User: What surface does this 70-residue minibinder cover on its target, a phage tail assembly chaperone-like domain-containing protein?

Target: MATVSEAIQALDPNCQFVLYGEPTSAQSFDAAFRLVVGVDDNGTAILESDPKVWQHNGITWALVDRELTNLNNAEPLKLLREERNRRIAETDWWASSDLTMSAERKTYRQALRDITKTYSSLDDVVWPDKPN

Starting binder: GKVKEDYADFPEMYFNSPALLIEMISKKMERVKKAKDKEERERDIKILEMLLKVFARNFPEYVEEFLDSN

Modelled complex:
Amino acid sequence: MATVSEAIQALDPNCQFVLYGEPTSAQSFDAAFRLVVGVDDNGTAILESDPKVWQHNGITWALVDRELTNLNNAEPLKLLREERNRRIAETDWWASSDLTMSAERKTYRQALRDITKTYSSLDDVVWPDKPN
Amino acid sequence: GKVKEDYADFPEMYFNSPALLIEMISKKMERVKKAKDKEERERDIKILEMLLKVFARNFPEYVEEFLDSN
């Protein structure tokens, strides 16, 4: 499970911030998030607390929440793409012949290319049947 | 508005480079060295310990160099 801090870092890798707890809404995010804008003479962080400042820079709960979803989906989808690529590669020798590739073989390779249009993880995928 | 962090709840802290964090650590180390009040010194030590954990987590590649300079 991705954290709010990880989502903020993905949206703005240059962001320097503090986060109190793990917010779950726009209201709790604005209460929990502060930008680090400096250090005082005692080594204490100086924090920006006005939500308009970071919202102007493109950090909003709506975008953070979307990025949480993107991060939670990215690893399963990457693994699905890697396995799809291996299955396509198993059939690359079909193209080394002078013979035209059969309709069944073309259909199989196209179904593999399109696999991520239907599925998002190895856990839910149903692979097409490989032809002879 | 700008406010100072009081560390009452010890938030998660994230930095994109070590510069501000090194400054925070260095200034807290000086306060600990100069502290006359036991309670102030103990509070600054707790804050310093937290900042050092943040440093080691975010910038493990700089830890040996930082320790050599302190």

Model: It covers the exposed strand edges around target Phe17 and Leu47, pairing its own strands with them, while its first helix lies across the hairpin from target Val39 to Ala45. All structures and outcomes here are computed predictions about the interface, not measurements. Each candidate is built on and compared with the template, the best design so far.

User: Binder Arg31 hydrogen-bonds to target Asn42. Would Arg31 to Tyr be a gain or a loss for binding?

Model: Neither, in the predictions, so the template stays. Tyr31 touches Asn42 without the hydrogen bond, which suggests that bond matters little in this design.

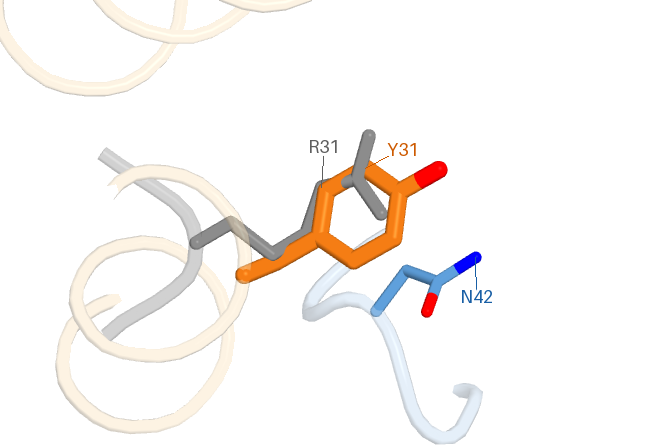
Arg31 to Tyr beside target Asn42, with the old side chain gray, the new one orange and the target blue. In every panel, a dashed line is a polar contact in that particular model; the description keeps to bonds found in a majority of the models.

User: Binder Lys27 hydrogen-bonds to the backbone of target Asp40 and touches Asp41 and Gly43. Does Lys27 to Phe weaken or strengthen the grip?

Model: It weakens the predicted grip and is dropped. No reliable bound arrangement emerges, so the new contacts are unknown. A ring with no charge or hydrogen-bond donor probably suits this acidic turn poorly.

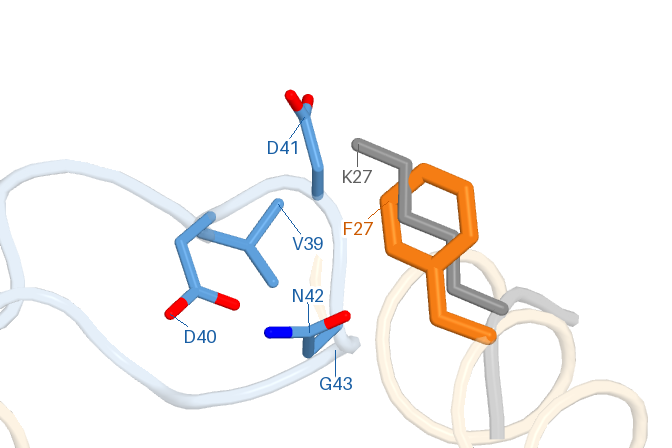
Lys27 to Phe beside target Val39 through Gly43.

User: Suppose Lys27 to Arg were present at that same turn. Would the binder be poorer?

Model: No, it is predicted to be about as good as before, and Lys27 stays. Arginine preserves the charge and the lysine's contacts, and also bonds to the backbone of target Val39, apparently to little benefit.

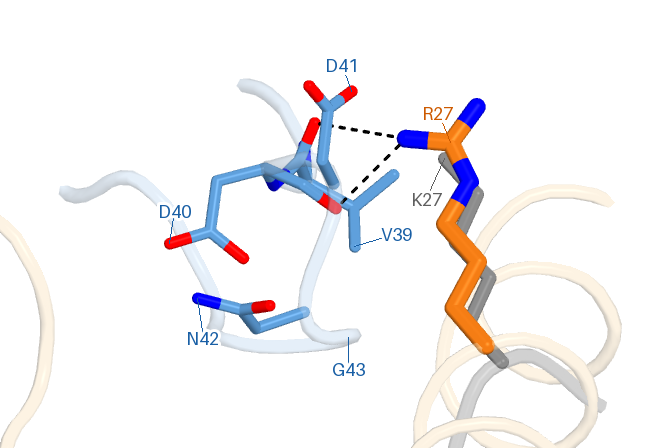
Lys27 to Arg beside target Val39 through Gly43.

User: Binder Val3 pairs backbones with target Leu47, while binder Lys28 bonds to the backbone of target Asn42 and touches Gly43. Would Val3 to Ile with Lys28 to Arg be a gain or a loss?

Model: A predicted gain, and this candidate becomes the template. Ile3 keeps the pairing and rests against target Leu47 and Ser49, while Arg28 trades the lysine's contacts for a hydrogen bond to target Thr44. Fuller packing or the new bond could be responsible, since the replacements arrive together.

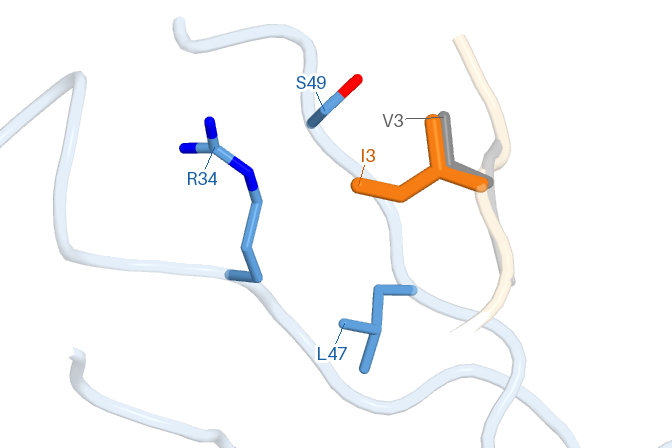
Val3 to Ile among target Arg34, Leu47 and Ser49.

User: Binder Ile3 now has that packing, and binder Glu23 touches target Val39. Does Ile3 to Glu with Glu23 to Leu weaken or strengthen the grip?

Model: Neither, the modelled grip is essentially unchanged, and the template stands. Glu3 forms a salt bridge with target Arg34, and Leu23 still touches Val39. Binder Lys27 loses its hold on target Asp40 and Asp41, so gains and losses may cancel.

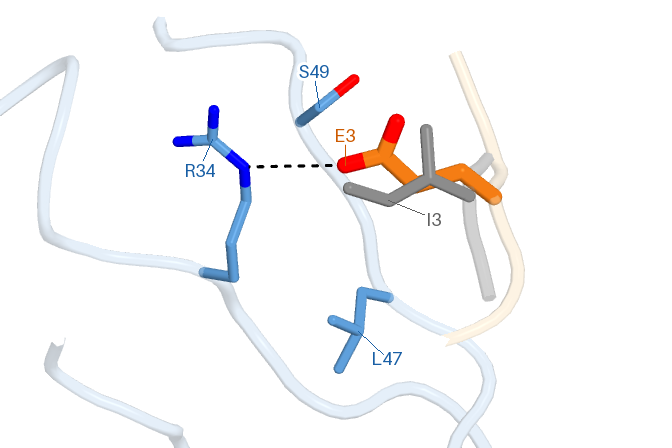
Ile3 to Glu among target Arg34, Leu47 and Ser49.

User: The backbone of binder Gly1 bonds to target Glu48 and Ser49. Suppose Gly1 to Ser accompanied Ile3 to Glu. Would binding be poorer?

Model: No, it is expected to be about the same, and neither is kept. Ser1 holds Ser49 but releases Glu48, while Glu3 bonds to target Arg34 and Ser49. Polar contacts at position 3 seem able to stand in for nonpolar packing while the backbone pairing persists.

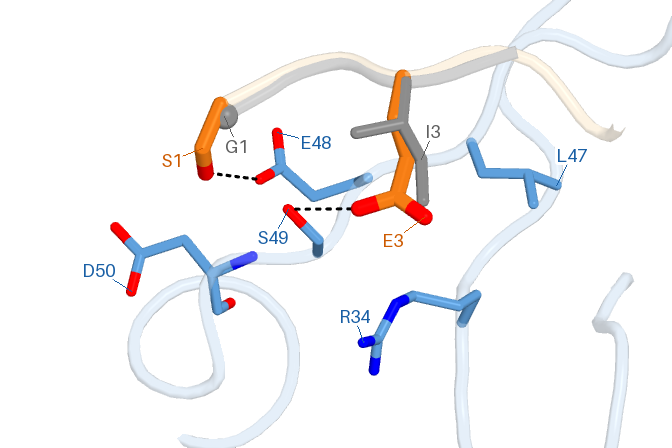
Gly1 to Ser and Ile3 to Glu near target Arg34 and Leu47 through Asp50.

User: Binder Ile3 lies against target Leu47 and Ser49, and binder Arg31 bonds to target Asn42. Would Ile3 to Val with Arg31 to Lys be a gain or a loss?

Model: Neither, as computed, so the template holds. Val3 reaches the same neighbours, and Lys31 touches Asn42 without bonding. This hints that Arg28 drives the earlier gain, though the change at position 31 clouds the comparison.

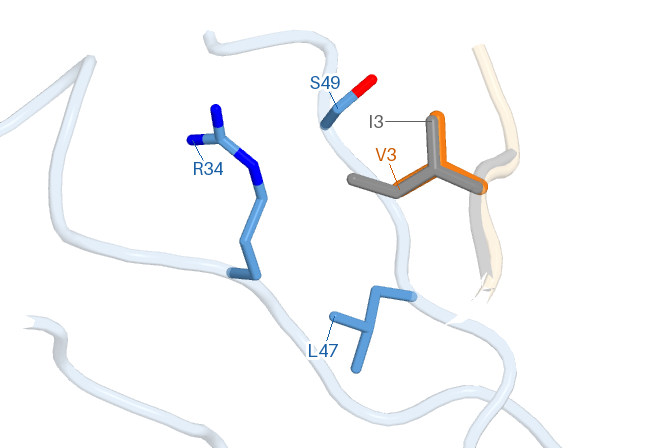
Ile3 to Val among target Arg34, Leu47 and Ser49.

User: Binder Glu5 hydrogen-bonds to target Tyr20, touches Leu47 and pairs backbones with Ala45. Does Glu5 to Asn weaken or strengthen the grip?

Model: The predicted grip is essentially unchanged, and the replacement is set aside. Asn5 preserves those interactions and also leans on Ala45, so the negative charge appears dispensable.

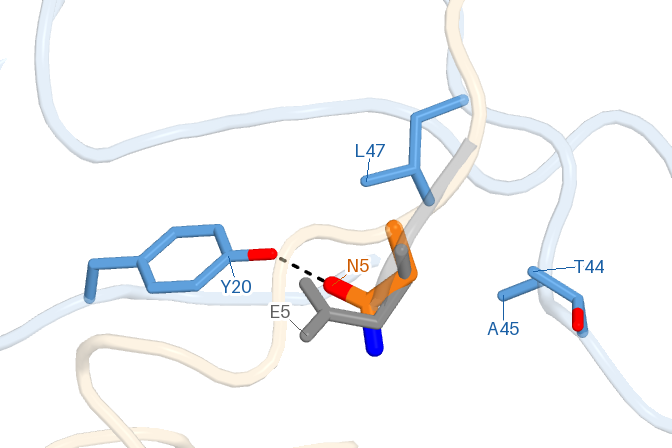
Glu5 to Asn among target Tyr20, Thr44, Ala45 and Leu47.

User: Binder Met24 sits against target Val39, Gly43 and Ala45. Suppose Met24 to Gln were present. Would the binder be poorer?

Model: Yes, far poorer by prediction, so Met24 stays. The complex is too uncertain to assign contacts. Glutamine is similar in length, but its amide probably gives up water without finding good partners on this nonpolar patch.

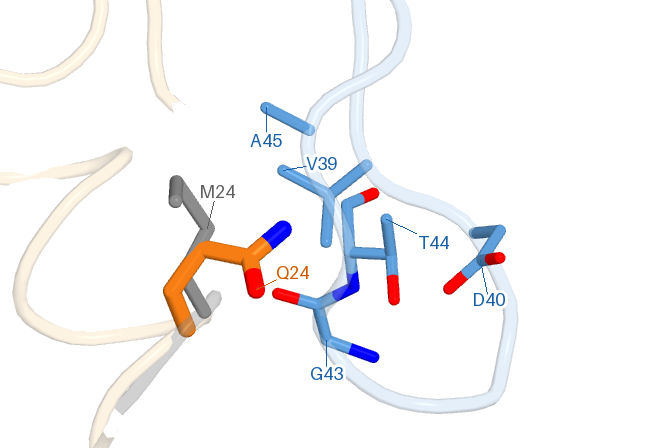
Met24 to Gln, laid onto the template's pose, near target Val39, Gly43 and Ala45.

User: Binder Tyr14 hydrogen-bonds to target Ser5, touches Gln9 and pairs backbones with Phe17. Would Tyr14 to Lys be a gain or a loss?

Model: A computed gain, making a new template. Lys14 keeps the Gln9 and Phe17 contacts, and binder Glu12 takes over bonding to Ser5. Lysine's hydrocarbon stem may supply enough packing, although the contacts do not clearly explain the improvement.

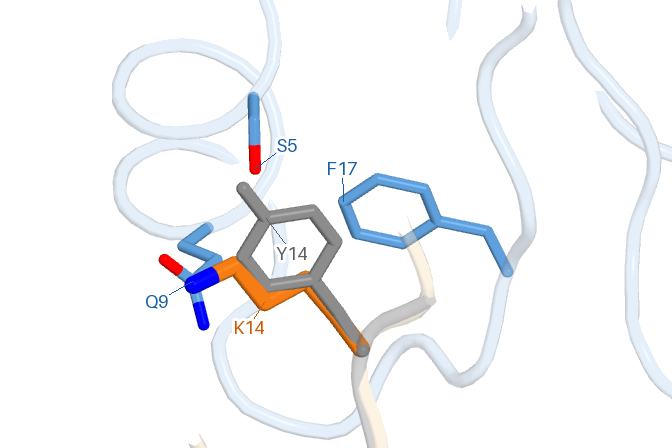
Tyr14 to Lys among target Ser5, Gln9 and Phe17.

User: Near that lysine, binder Asn16 touches and hydrogen-bonds to target Asn14 and Gln16. Does Lys14 to Phe with Asn16 to Ser weaken or strengthen the grip?

Model: It strengthens the predicted grip, and both enter the template. Phe14 touches target Cys15 as well as Gln9 and Phe17, and Ser16 preserves the hydrogen bonds. Binder Phe15 reaches target Val36 and the backbone of binder Ser17 bonds to target Gln16, though the bond to target Ser5 disappears. A ring beside a smaller polar residue may seat this segment better, but neither earns the credit alone.

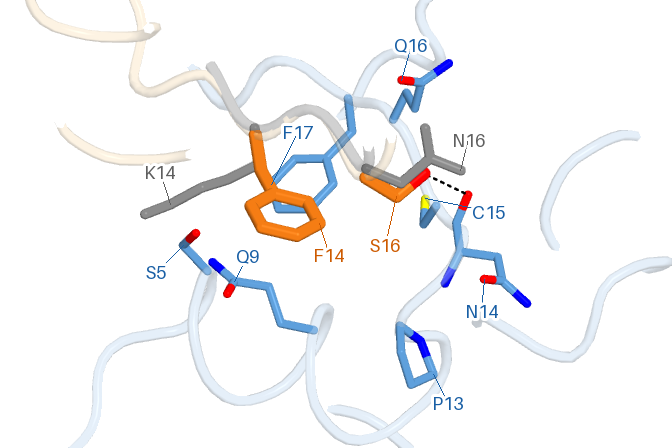
Lys14 to Phe and Asn16 to Ser near target Ser5, Gln9 and Pro13 through Phe17.

User: In this template, binder Arg31 only touches target Asn42. Suppose Arg31 to Tyr were present here. Would binding be poorer?

Model: Yes, predicted binding is far poorer, and Arg31 stays. Tyr31 hydrogen-bonds to Asn42, but neighbouring contacts shift, and binder Met24 loses target Gly43. The ring may nudge the helix in a way the starting design tolerates and this template does not.

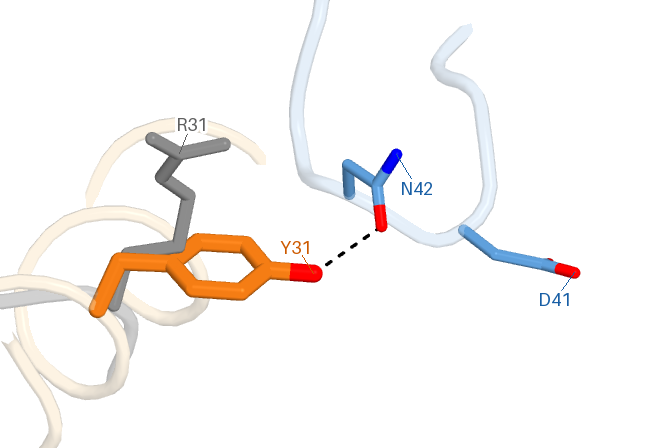
Arg31 to Tyr beside target Asp41 and Asn42.

User: Binder Glu5 still bonds to target Tyr20 and Ala45. Would Glu5 to Ala be a gain or a loss?

Model: A modelled gain, carried into the template. Ala5 gives up Tyr20 but keeps the backbone pairing and nestles against target Ala45 and Leu47. The backbone of binder Asp6 now bonds to Tyr20, while binder Tyr7 touches target Thr44 and bonds to Ala45. Unlike glutamate or asparagine, alanine may free the loop to settle closer, outweighing a lost salt bridge between binder Lys2 and target Glu48.

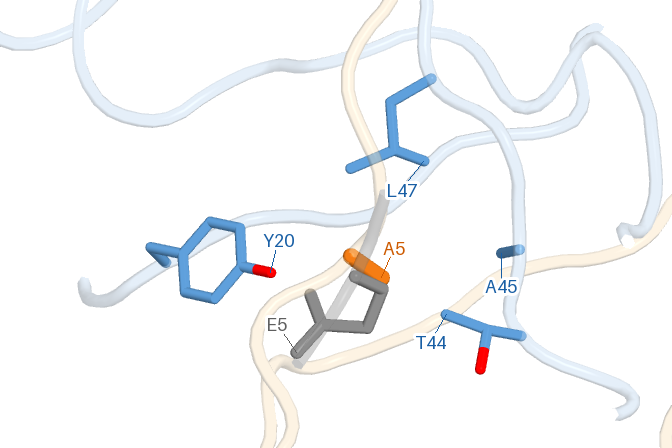
Glu5 to Ala, with the old binder laid onto the new pose, among target Tyr20, Thr44, Ala45 and Leu47.

User: Binder Gly1 bonds to target Glu48 and Ser49, and binder Glu23 touches target Val39. Does Gly1 to Ser with Glu23 to Leu weaken or strengthen the grip?

Model: It weakens the computed grip, so both are dropped. Ser1 bonds to target Glu48, Ser49 and Asp50, and Leu23 stays against Val39. Binder Lys27 loses its bond to target Asp40, as in the other Leu23 candidate. That may contribute, although the same loss is tolerated earlier.

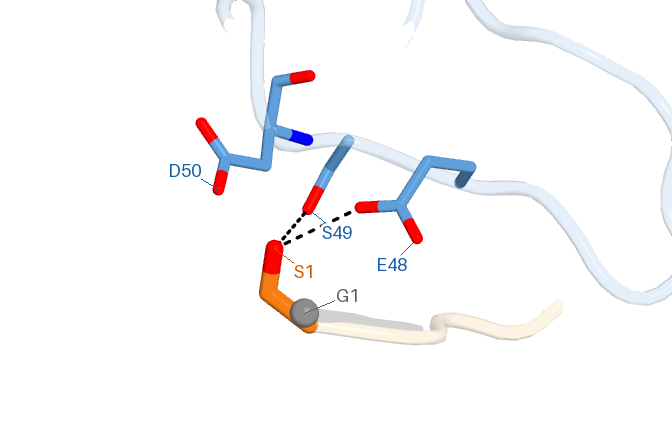
Gly1 to Ser beside target Glu48, Ser49 and Asp50.

User: Binder Asp9 just grazes target Tyr20, while binder Lys27 holds the turn at target Asp40. Suppose Asp9 to Glu and Lys27 to Leu were present. Would the binder be poorer?

Model: Yes, it is predicted to be poorer, and the template stays. Glu9 remains peripheral, Leu27 touches only target Gly43, and binder Phe15 and Leu20 lose target Val36 and Val39, respectively. Removing the positive charge is the likelier cause, given the phenylalanine and arginine results at position 27.

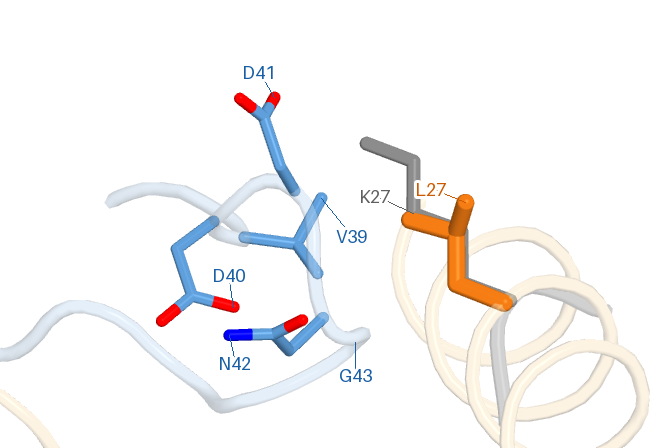
Lys27 to Leu beside target Val39 through Gly43.

User: Binder Arg31 hydrogen-bonds to target Asn42 in the current template. Would Arg31 to Tyr be a gain or a loss now?

Model: A predicted loss, so it is not kept. Tyr31 also bonds to Asn42, and binder Lys27 gains a contact there, leaving the decline unexplained. Tyrosine's cost seems to depend on the surrounding design.

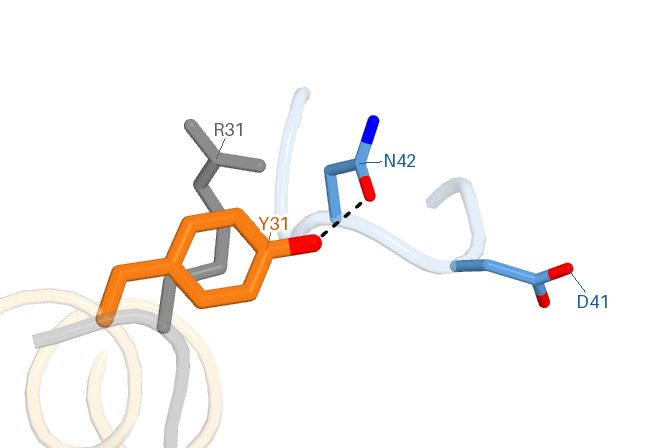
Arg31 to Tyr near target Asp41 and Asn42.

User: Which design is best overall, and what does this target want?

Model: The best carries Val3 to Ile, Glu5 to Ala, Tyr14 to Phe, Asn16 to Ser and Lys28 to Arg. It is predicted to bind far better than the start, with a confidently modelled interface.

Final binder: GKIKADYADFPEMFFSSPALLIEMISKRMERVKKAKDKEERERDIKILEMLLKVFARNFPEYVEEFLDSN

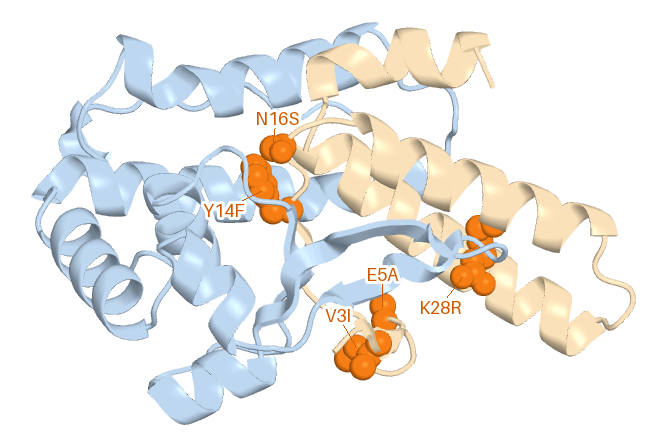
The final complex, with the target pale blue, the binder pale orange and side chains that differ from the start as orange spheres.

The predictions favor backbone pairing along both strand edges: binder positions 3 and 5 with target Leu47 and Ala45, and positions 12 and 14 with target Leu19 and Phe17. Position 3 accepts isoleucine, valine or glutamate, while position 5 does best with small, nonpolar alanine. Phenylalanine at 14 works well together with serine at 16.

Against the hairpin, they favor nonpolar methionine at 24 and a positively charged hydrogen-bond donor at 27, with arginine at 28 a probable help. The final binder's later helices also meet the target, including salt bridges from binder Arg57 and Glu64 to target Asp92 and Lys106, but no candidate tests those positions.

The predictions argue against a polar amide at 24, hydrophobic residues at 27, tyrosine at 31, and serine at 1 combined with leucine at 23. They also caution against chasing extra hydrogen bonds, which can appear without improving the design.